Designing a minibinder against Asp-hemolysin from Botrytis

Target sequence: MPGNQLDGYGDWVVLHIINSMMSAQIEIKNVYLKHGKFHEMGNKDAEVSPATVNTYTIAPNTAKDIPSCGRASALYGTEGNVEVWAEGTKICKLFWSDPYSGNNDFQVQDYKMGPDSPYVVAVGDWNRSGGSLGNVHVEIAKKG

Starting binder sequence: MSEEYIEKLLEYMRERSLVFRALFPGFTREQLRKILRKFGGKYKGKDPNDIRPFLLAFFLDYFR

The two are predicted to dock like this:
Amino acid sequence: MPGNQLDGYGDWVVLHIINSMMSAQIEIKNVYLKHGKFHEMGNKDAEVSPATVNTYTIAPNTAKDIPSCGRASALYGTEGNVEVWAEGTKICKLFWSDPYSGNNDFQVQDYKMGPDSPYVVAVGDWNRSGGSLGNVHVEIAKKG
Amino acid sequence: MSEEYIEKLLEYMRERSLVFRALFPGFTREQLRKILRKFGGKYKGKDPNDIRPFLLAFFLDYFR
């Protein structure tokens, strides 16, 4: 998406979370937003509360978008994290930082890949340079 | 199961799954045929587009 009309809206991310599990529902939990706001997909003026995002679920074999951007009057961009849960277990924490100035960052935190973990997390490309993080694809799969 | 079906399914998985691309970049038609022969009869869904989570579950189990 080419630029926006407001400085803070240029610092944006969309978490595109893909549930590639056969039967397990993803639950979004422990949502934290340090800077910026969540909003409706395609409408940065329509703010969505962190409490609402904290209720999100993602059905098996579906995907969900969680967009965030900087506030129009603030020069902080967007930064926060959400936890990805399934089957009563935390899979990981997704951290993003899209500051008004400086490099962007995206991390998968608290993810414990090992022989006993049934979950696998993969992350697509994202923009490290200034500007928006963009659409960050995150796919969750489970061993059979 | 035709060679054409196997090739289309492999292309679909490479296109649609980050997990598949990350963990199985050199996956061959013959390997997919082996998995489908061993596990394909367990898929009971009617929608072919829903086979991705099923295949990922068994790919991860079979090769990890």

All structures described here were modelled, and every effect on binding is a prediction made by evaluating those models, not a measurement.

1. The first candidate carried two replacements in the binder's fourth helix, N49I and F54Y. In the starting design, which served as the initial reference, Asn49 only grazed the target's Asn61, and Phe54 lay against the target's Met22. The pair was predicted to be advantageous, and the candidate became the reference. Ile49 formed a hydrogen bond to Asn61 through its backbone, while Tyr54 kept the packing on Met22. Isoleucine's side chain cannot hydrogen-bond, so any help from it was probably indirect, perhaps through the way this end of the helix sat. Tyrosine preserved an aromatic face, a good partner for methionine. The gain could not be assigned to either replacement alone.

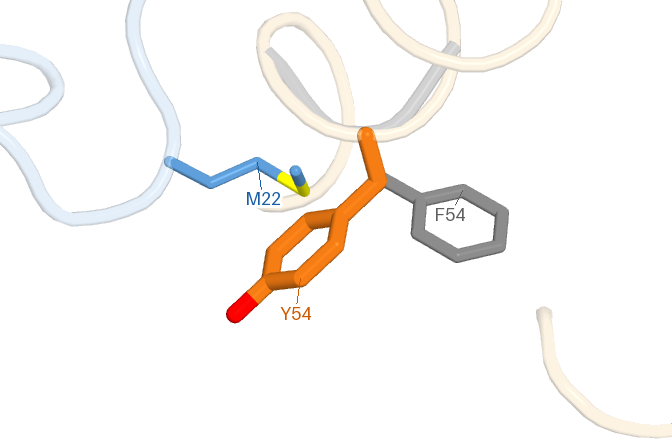
The binder's F54Y replacement beside the target's Met22, with the old side chain in gray, the new one in orange and the target in blue. Each close-up shows one of several predicted models, with close polar atoms joined by dashes; the text goes by what most predictions agree on, which may be fewer bonds.

2. P53M and A57S altered the same helix. Pro53 had nestled against the target's Ser20, Met21, Met22 and Asn61; Ala57 had touched Met22 and made a backbone-to-backbone hydrogen bond with the target's Gly144. The result was a large predicted loss, and the reference stayed as it was. No reliable bound arrangement emerged, so there were no new contacts to inspect. A long, flexible methionine may have fitted poorly where the compact proline ring had been, and serine brought a hydroxyl to a nonpolar contact, but their effects could not be separated.

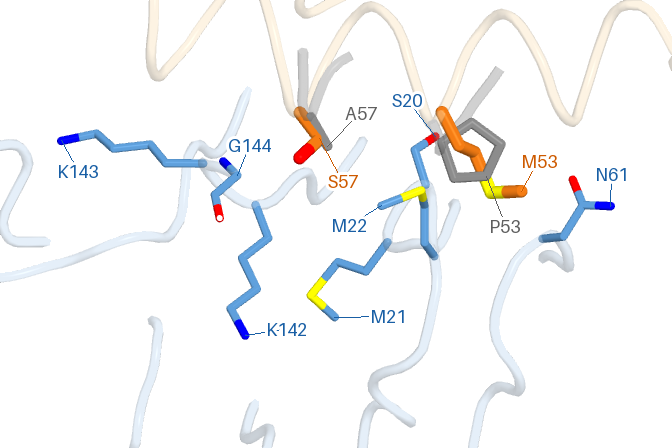
P53M and A57S in the binder, shown with target residues Ser20 to Met22, Asn61 and Lys142 to Gly144.

3. R52K exchanged one positive side chain for another in the fourth helix. The binder's Arg52 had hydrogen-bonded to the target's Ser20 and Asn61 and formed a salt bridge with Glu139. This replacement gave a predicted gain and was carried forward in the new reference. Lys52 retained the Ser20 hydrogen bond and the salt bridge but no longer bonded to Asn61. The contacts therefore did not explain the improvement, although lysine's smaller charged tip may have been easier to accommodate than a broad guanidinium group.

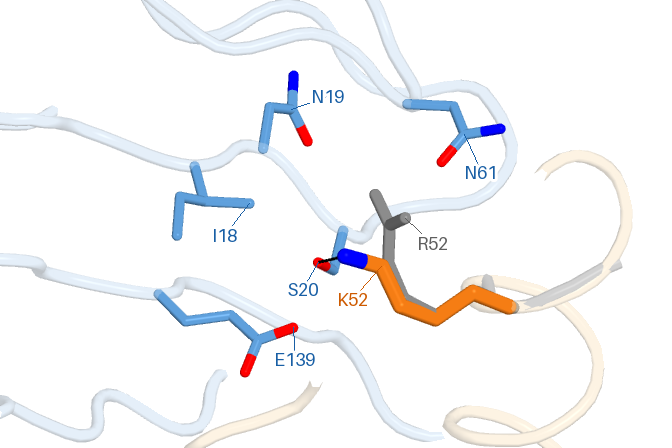
R52K in the binder, with the target's Ile18, Asn19, Ser20, Asn61 and Glu139.

4. A57G removed the methyl group of the binder's Ala57, the residue that packed against the target's Met22 and bonded through its backbone to Gly144. The change was predicted to be damaging and was not kept. Gly57 still made the backbone hydrogen bond, but the contact with Met22 had gone. Even this small piece of nonpolar surface apparently contributed, and glycine's flexibility may also have made the helix less stable.

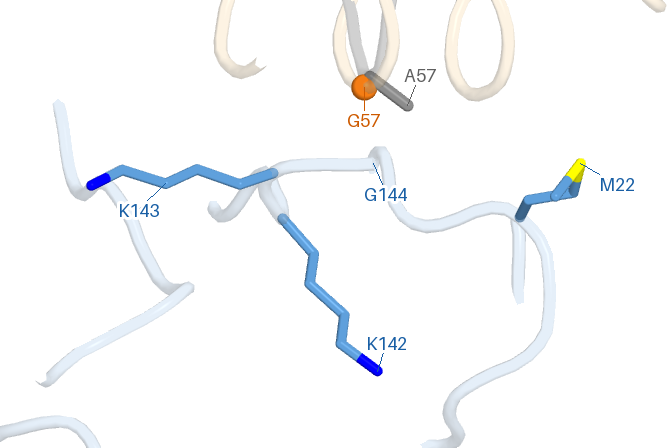
A57G in the binder, near the target's Met22, Lys142, Lys143 and Gly144.

5. This candidate combined L18I in the binder's second helix with R29A in its third. Leu18 had covered the target's Ala122, Val123, Gly124, His137 and Glu139, with a backbone hydrogen bond to Glu139, whereas Arg29 had no persistent contact with the target. The pair was predicted to be tolerated, with essentially no change, so the reference was retained. Ile18 reproduced leucine's contacts, and Ala29 stayed clear of the target. Elsewhere, the salt bridge between the binder's Lys52 and Glu139 disappeared. The patch under position 18 seemed to accept either aliphatic shape, though small opposing effects could have cancelled.

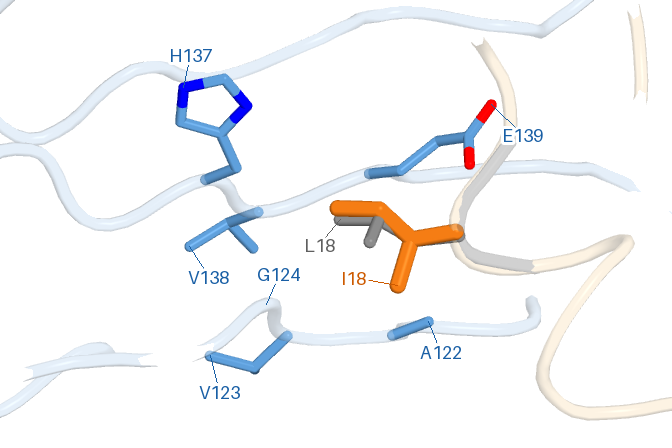
L18I in the binder, against target residues Ala122 to Gly124 and His137 to Glu139.

6. L18E put a negative charge in place of the binder's Leu18, which lay across the target's Ala122 to Gly124, His137 and Glu139. It was predicted to be severely damaging and was discarded. The modelling could not settle on a bound position for this candidate. A carboxylate here would have had to give up water to sit on a largely nonpolar patch, close to the like charge of Glu139. That would explain why glutamate fared so differently from isoleucine.

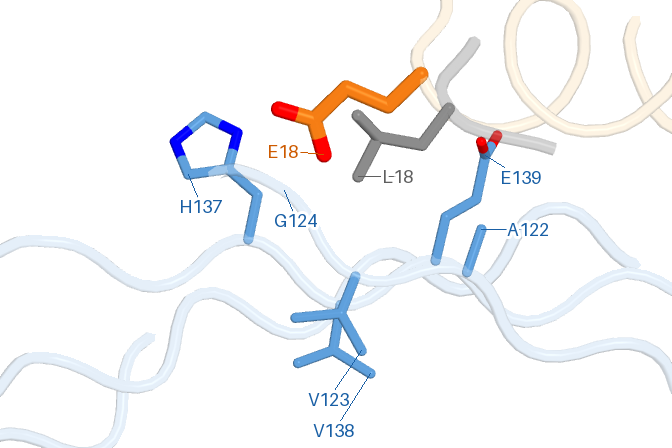
L18E laid onto the reference pose, with the target's Ala122, Val123, Gly124, His137, Val138 and Glu139.

7. P53N introduced a small polar side chain at the binder's Pro53, whose ring had rested on the target's Ser20, Met21, Met22 and Asn61. A predicted loss followed, leaving the reference unchanged. Asn53 still touched Ser20 through Met22 and even added a hydrogen bond to the backbone of Met21, but it lost Asn61. The bond from the binder's Ile49 to Asn61 also vanished, as did the packing of the binder's Leu56 on the target's Ala141. Proline's rigid ring probably helped seat the whole helix, a role that the new hydrogen bond did not make up for.

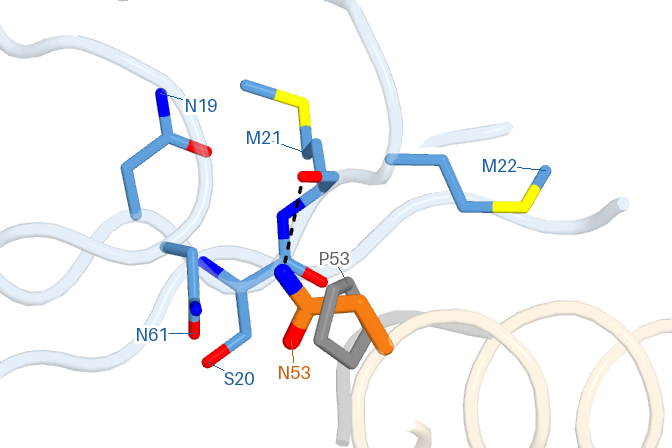
P53N in the binder, alongside target residues Asn19 to Met22 and Asn61.

8. V19R and L60Q were tried together. Val19, in the binder's second helix, had packed against the target's Val120, Glu139 and Ala141 and bonded to Glu139 through its backbone. Leu60, in the fourth helix, had met Val120, Ala141, Lys142 and Lys143. The predicted loss was large, and neither replacement was adopted. The model offered no trustworthy complex. Both old side chains had converged on the nonpolar surface of Val120 and Ala141, so making them polar probably spoiled a shared hydrophobic contact, despite arginine's potential to pair with Glu139. Either change might have been responsible.

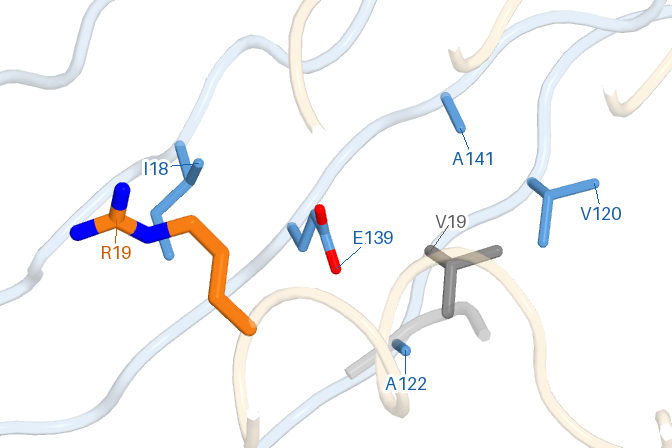
V19R laid onto the reference pose, with the target's Ile18, Val120, Ala122, Glu139 and Ala141.

9. L60Y placed an aromatic ring where the binder's Leu60 had contacted the target's Val120 and Ala141 through Lys143. This was predicted to be strongly damaging, and the reference stood. Tyr60 reached Val120 and Lys143 but not Ala141 or Lys142. Its neighbours in the binder were affected too: Leu56 came away from Ala141, Ala57 lost its backbone bond to the target's Gly144, and Asp61 no longer packed on Gly144. The pattern suggested that the larger, stiffer side chain had nudged this end of the helix away from the target.

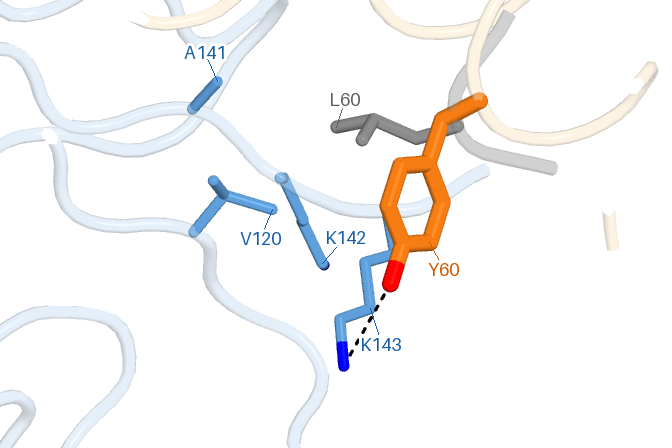
L60Y in the binder, with the target's Val120, Ala141, Lys142 and Lys143.

10. L56K changed the binder's Leu56, a fourth-helix residue whose packing partner was the target's Ala141. The candidate showed a large predicted loss and was set aside. Its placement on the target was too uncertain for contacts to be read. Leucine had probably filled a close-fitting, nonpolar space above the alanine, where a longer side chain ending in a charge would be hard to bury. A short list of contacts evidently did not make a position dispensable.

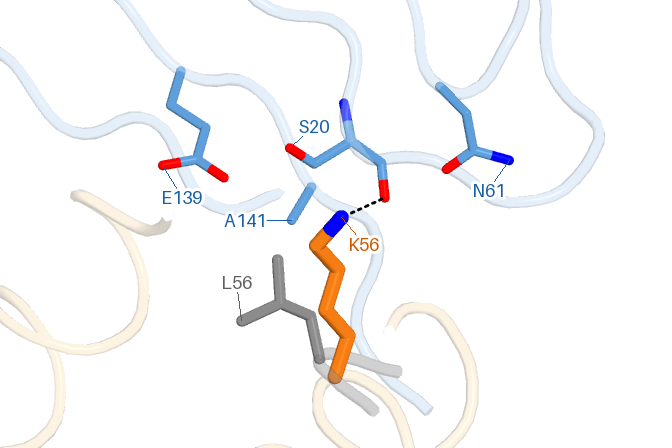
L56K in the binder, with the target's Ser20, Asn61, Glu139 and Ala141.

11. L18Q and K52S changed residues on separate binder helices that both met the target's Glu139. Leu18 had also covered Ala122 to Gly124 and His137, while Lys52 had supplied the salt bridge and a hydrogen bond to Ser20. Together they were predicted to be highly damaging and were not retained. No convincing docked structure was obtained. Glutamine would have put a polar amide on leucine's hydrophobic patch, and serine was short and uncharged. Since the salt bridge had disappeared in candidate 5 without a net penalty, position 18 was the likelier cause, but this pair could not establish that.

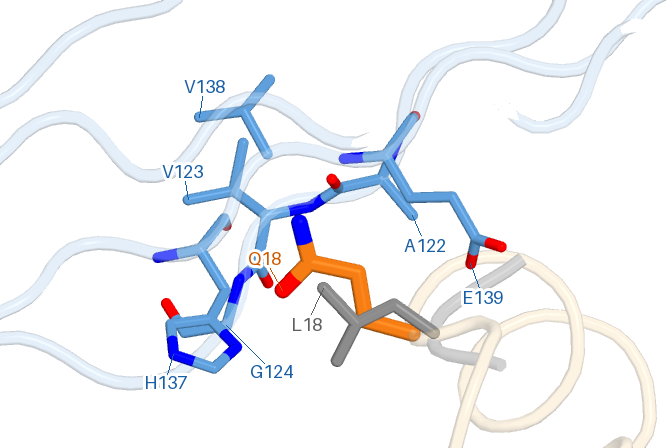
L18Q laid onto the reference pose, with target residues Ala122 to Gly124 and His137 to Glu139.

12. L56E and L60S replaced two leucines a turn apart in the binder's fourth helix. Both had touched the target's Ala141, and Leu60 had also reached Val120, Lys142 and Lys143. A large loss was predicted, so both leucines stayed. The binding mode was left unresolved. The pair stripped much of the hydrophobic surface from this face of the helix, and Glu56 may also have been repelled by the target's Glu139, though the share of each replacement was unknown.

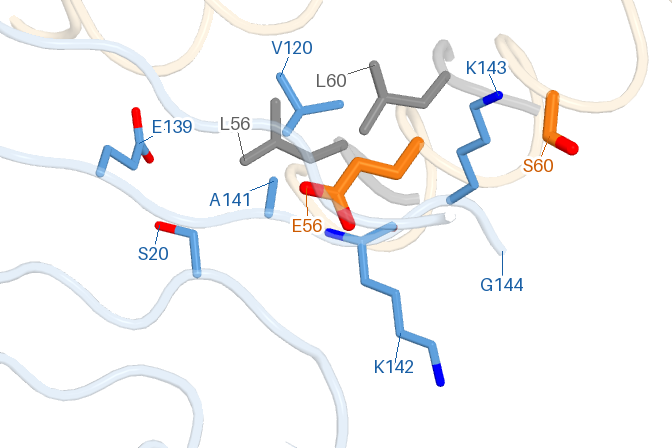
L56E and L60S laid onto the reference pose, with the target's Ser20, Val120, Glu139 and Ala141 to Gly144.

13. A22M was paired with L60Q. Ala22, in the binder's second helix, had made no lasting contact with the target, while Leu60 had lain against the target's Val120, Ala141, Lys142 and Lys143. The combination was predicted to be very damaging, and the reference did not change. The model again gave no dependable complex. L60Q was common to this candidate and candidate 8, which cast suspicion on a polar amide beside Val120 and Ala141. It was never tested alone, however, and a bulkier Met22 in the binder could have caused trouble of its own.

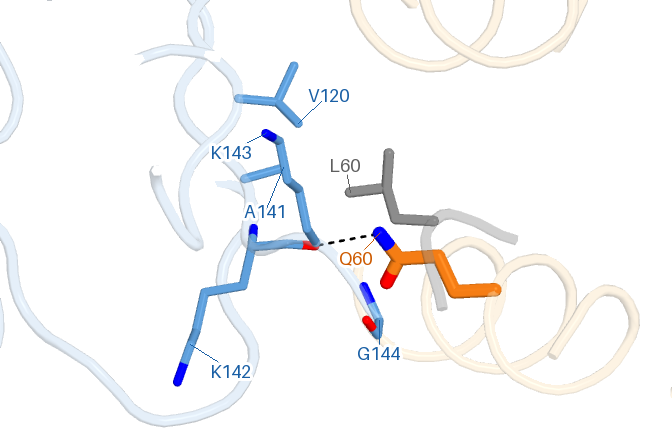
L60Q in the binder, with the target's Val120 and Ala141 to Gly144.

14. L56F kept the binder's position 56 hydrophobic but enlarged the leucine that had rested on the target's Ala141. Here the prediction was a large loss, and the replacement was dropped. No well-defined bound structure was found. Taken with the lysine and glutamate candidates, this suggested that the site needed the right size and shape as well as nonpolar character. A rigid phenyl ring was probably too bulky for the space that leucine filled.

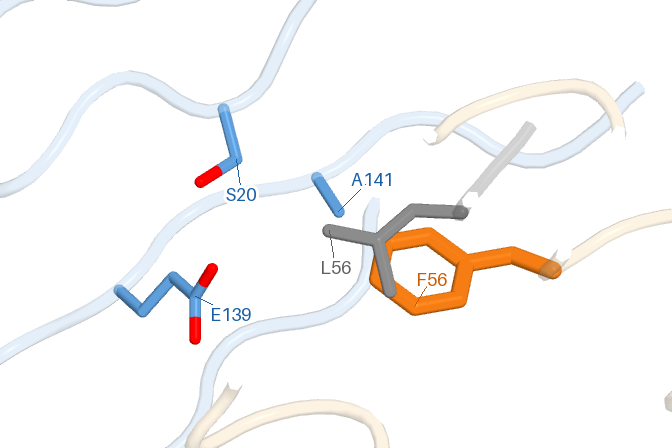
L56F in the binder, with the target's Ser20, Glu139 and Ala141.

15. L23Y in the binder's second helix came with G40A in its third. Leu23 had only brushed the target's Val120, and Gly40 had no regular contact with the target. This pair was predicted to be advantageous, and the candidate became the reference. Tyr23 now packed against Val120, while Ala40 remained away from the interface. The ring plausibly extended the hydrophobic contact at an edge with room to spare, and alanine may have steadied its helix, as it often does in place of glycine. Neither was tested separately, so the credit remained shared.

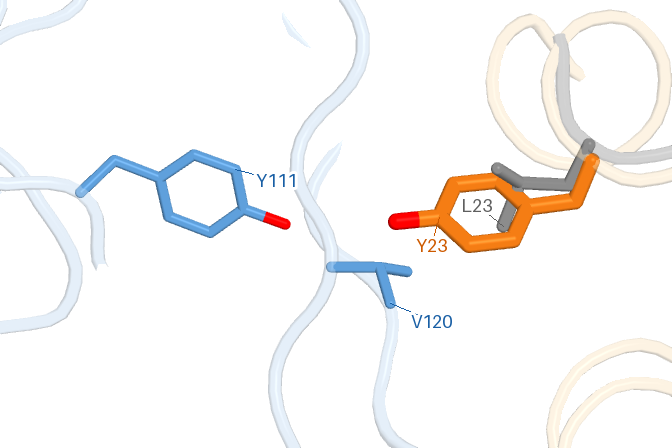
L23Y in the binder, with the target's Tyr111 and Val120.

16. L18E was combined with D50Q. The binder's Leu18 still covered the target's Ala122 to Gly124, His137 and Glu139, and Asp50, in the fourth helix, had made only a glancing contact with the target's Asn61. The candidate brought a large predicted loss and was not adopted. It could not be placed on the target with any certainty. L18E alone had done the same in candidate 6, so a charge on the hydrophobic patch was probably sufficient explanation, and little could be learned about D50Q.

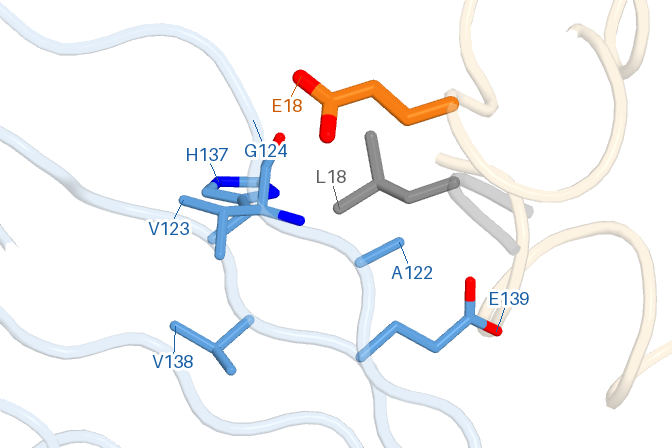
L18E laid onto the reference pose, beside the target's Ala122 to Gly124 and His137 to Glu139.

The best design overall was candidate 15, which carried L23Y, G40A, N49I, R52K and F54Y. It showed a large predicted gain over the starting design, and its interface was modelled with confidence.

Final binder sequence: MSEEYIEKLLEYMRERSLVFRAYFPGFTREQLRKILRKFAGKYKGKDPIDIKPYLLAFFLDYFR

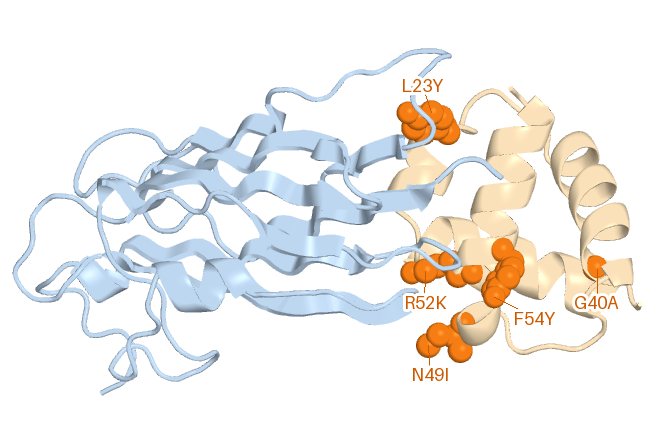
The whole final complex, with the target in pale blue, the binder in pale orange and the side chains that differ from the start as orange spheres.

For this target, the predictions favored closely fitted nonpolar side chains on the binder's second and fourth helices. Position 18 suited leucine or isoleucine over the target's Ala122 to Gly124 and His137. Val19, Leu56 and Leu60 covered the target's Val120 and Ala141 between them, with the evidence strongest for keeping the leucines, since Val19 was changed only in a pair. Around the target's Met22, the preferred binder residues were a rigid Pro53 and a small Ala57, with an aromatic ring at 54.

The favored design also engaged the target's Glu139 through a hydrogen bond from Ser17, backbone bonds from Leu18 and Val19, and a salt bridge from Lys52. Lysine was preferred to arginine there, although its bond to Ser20 was absent from the final model. Backbone bonds from Ile49 to the target's Asn61 and from Ala57 to Gly144 held the fourth helix at either end.

The predictions argued against charged or polar side chains at binder positions 18, 56 and 60, aromatic bulk at 56 or 60, giving up the proline at 53, and glycine at 57. Extra bulk was accommodated at the rim, where the binder's Tyr23 reached the target's Val120 and left the central packing in place.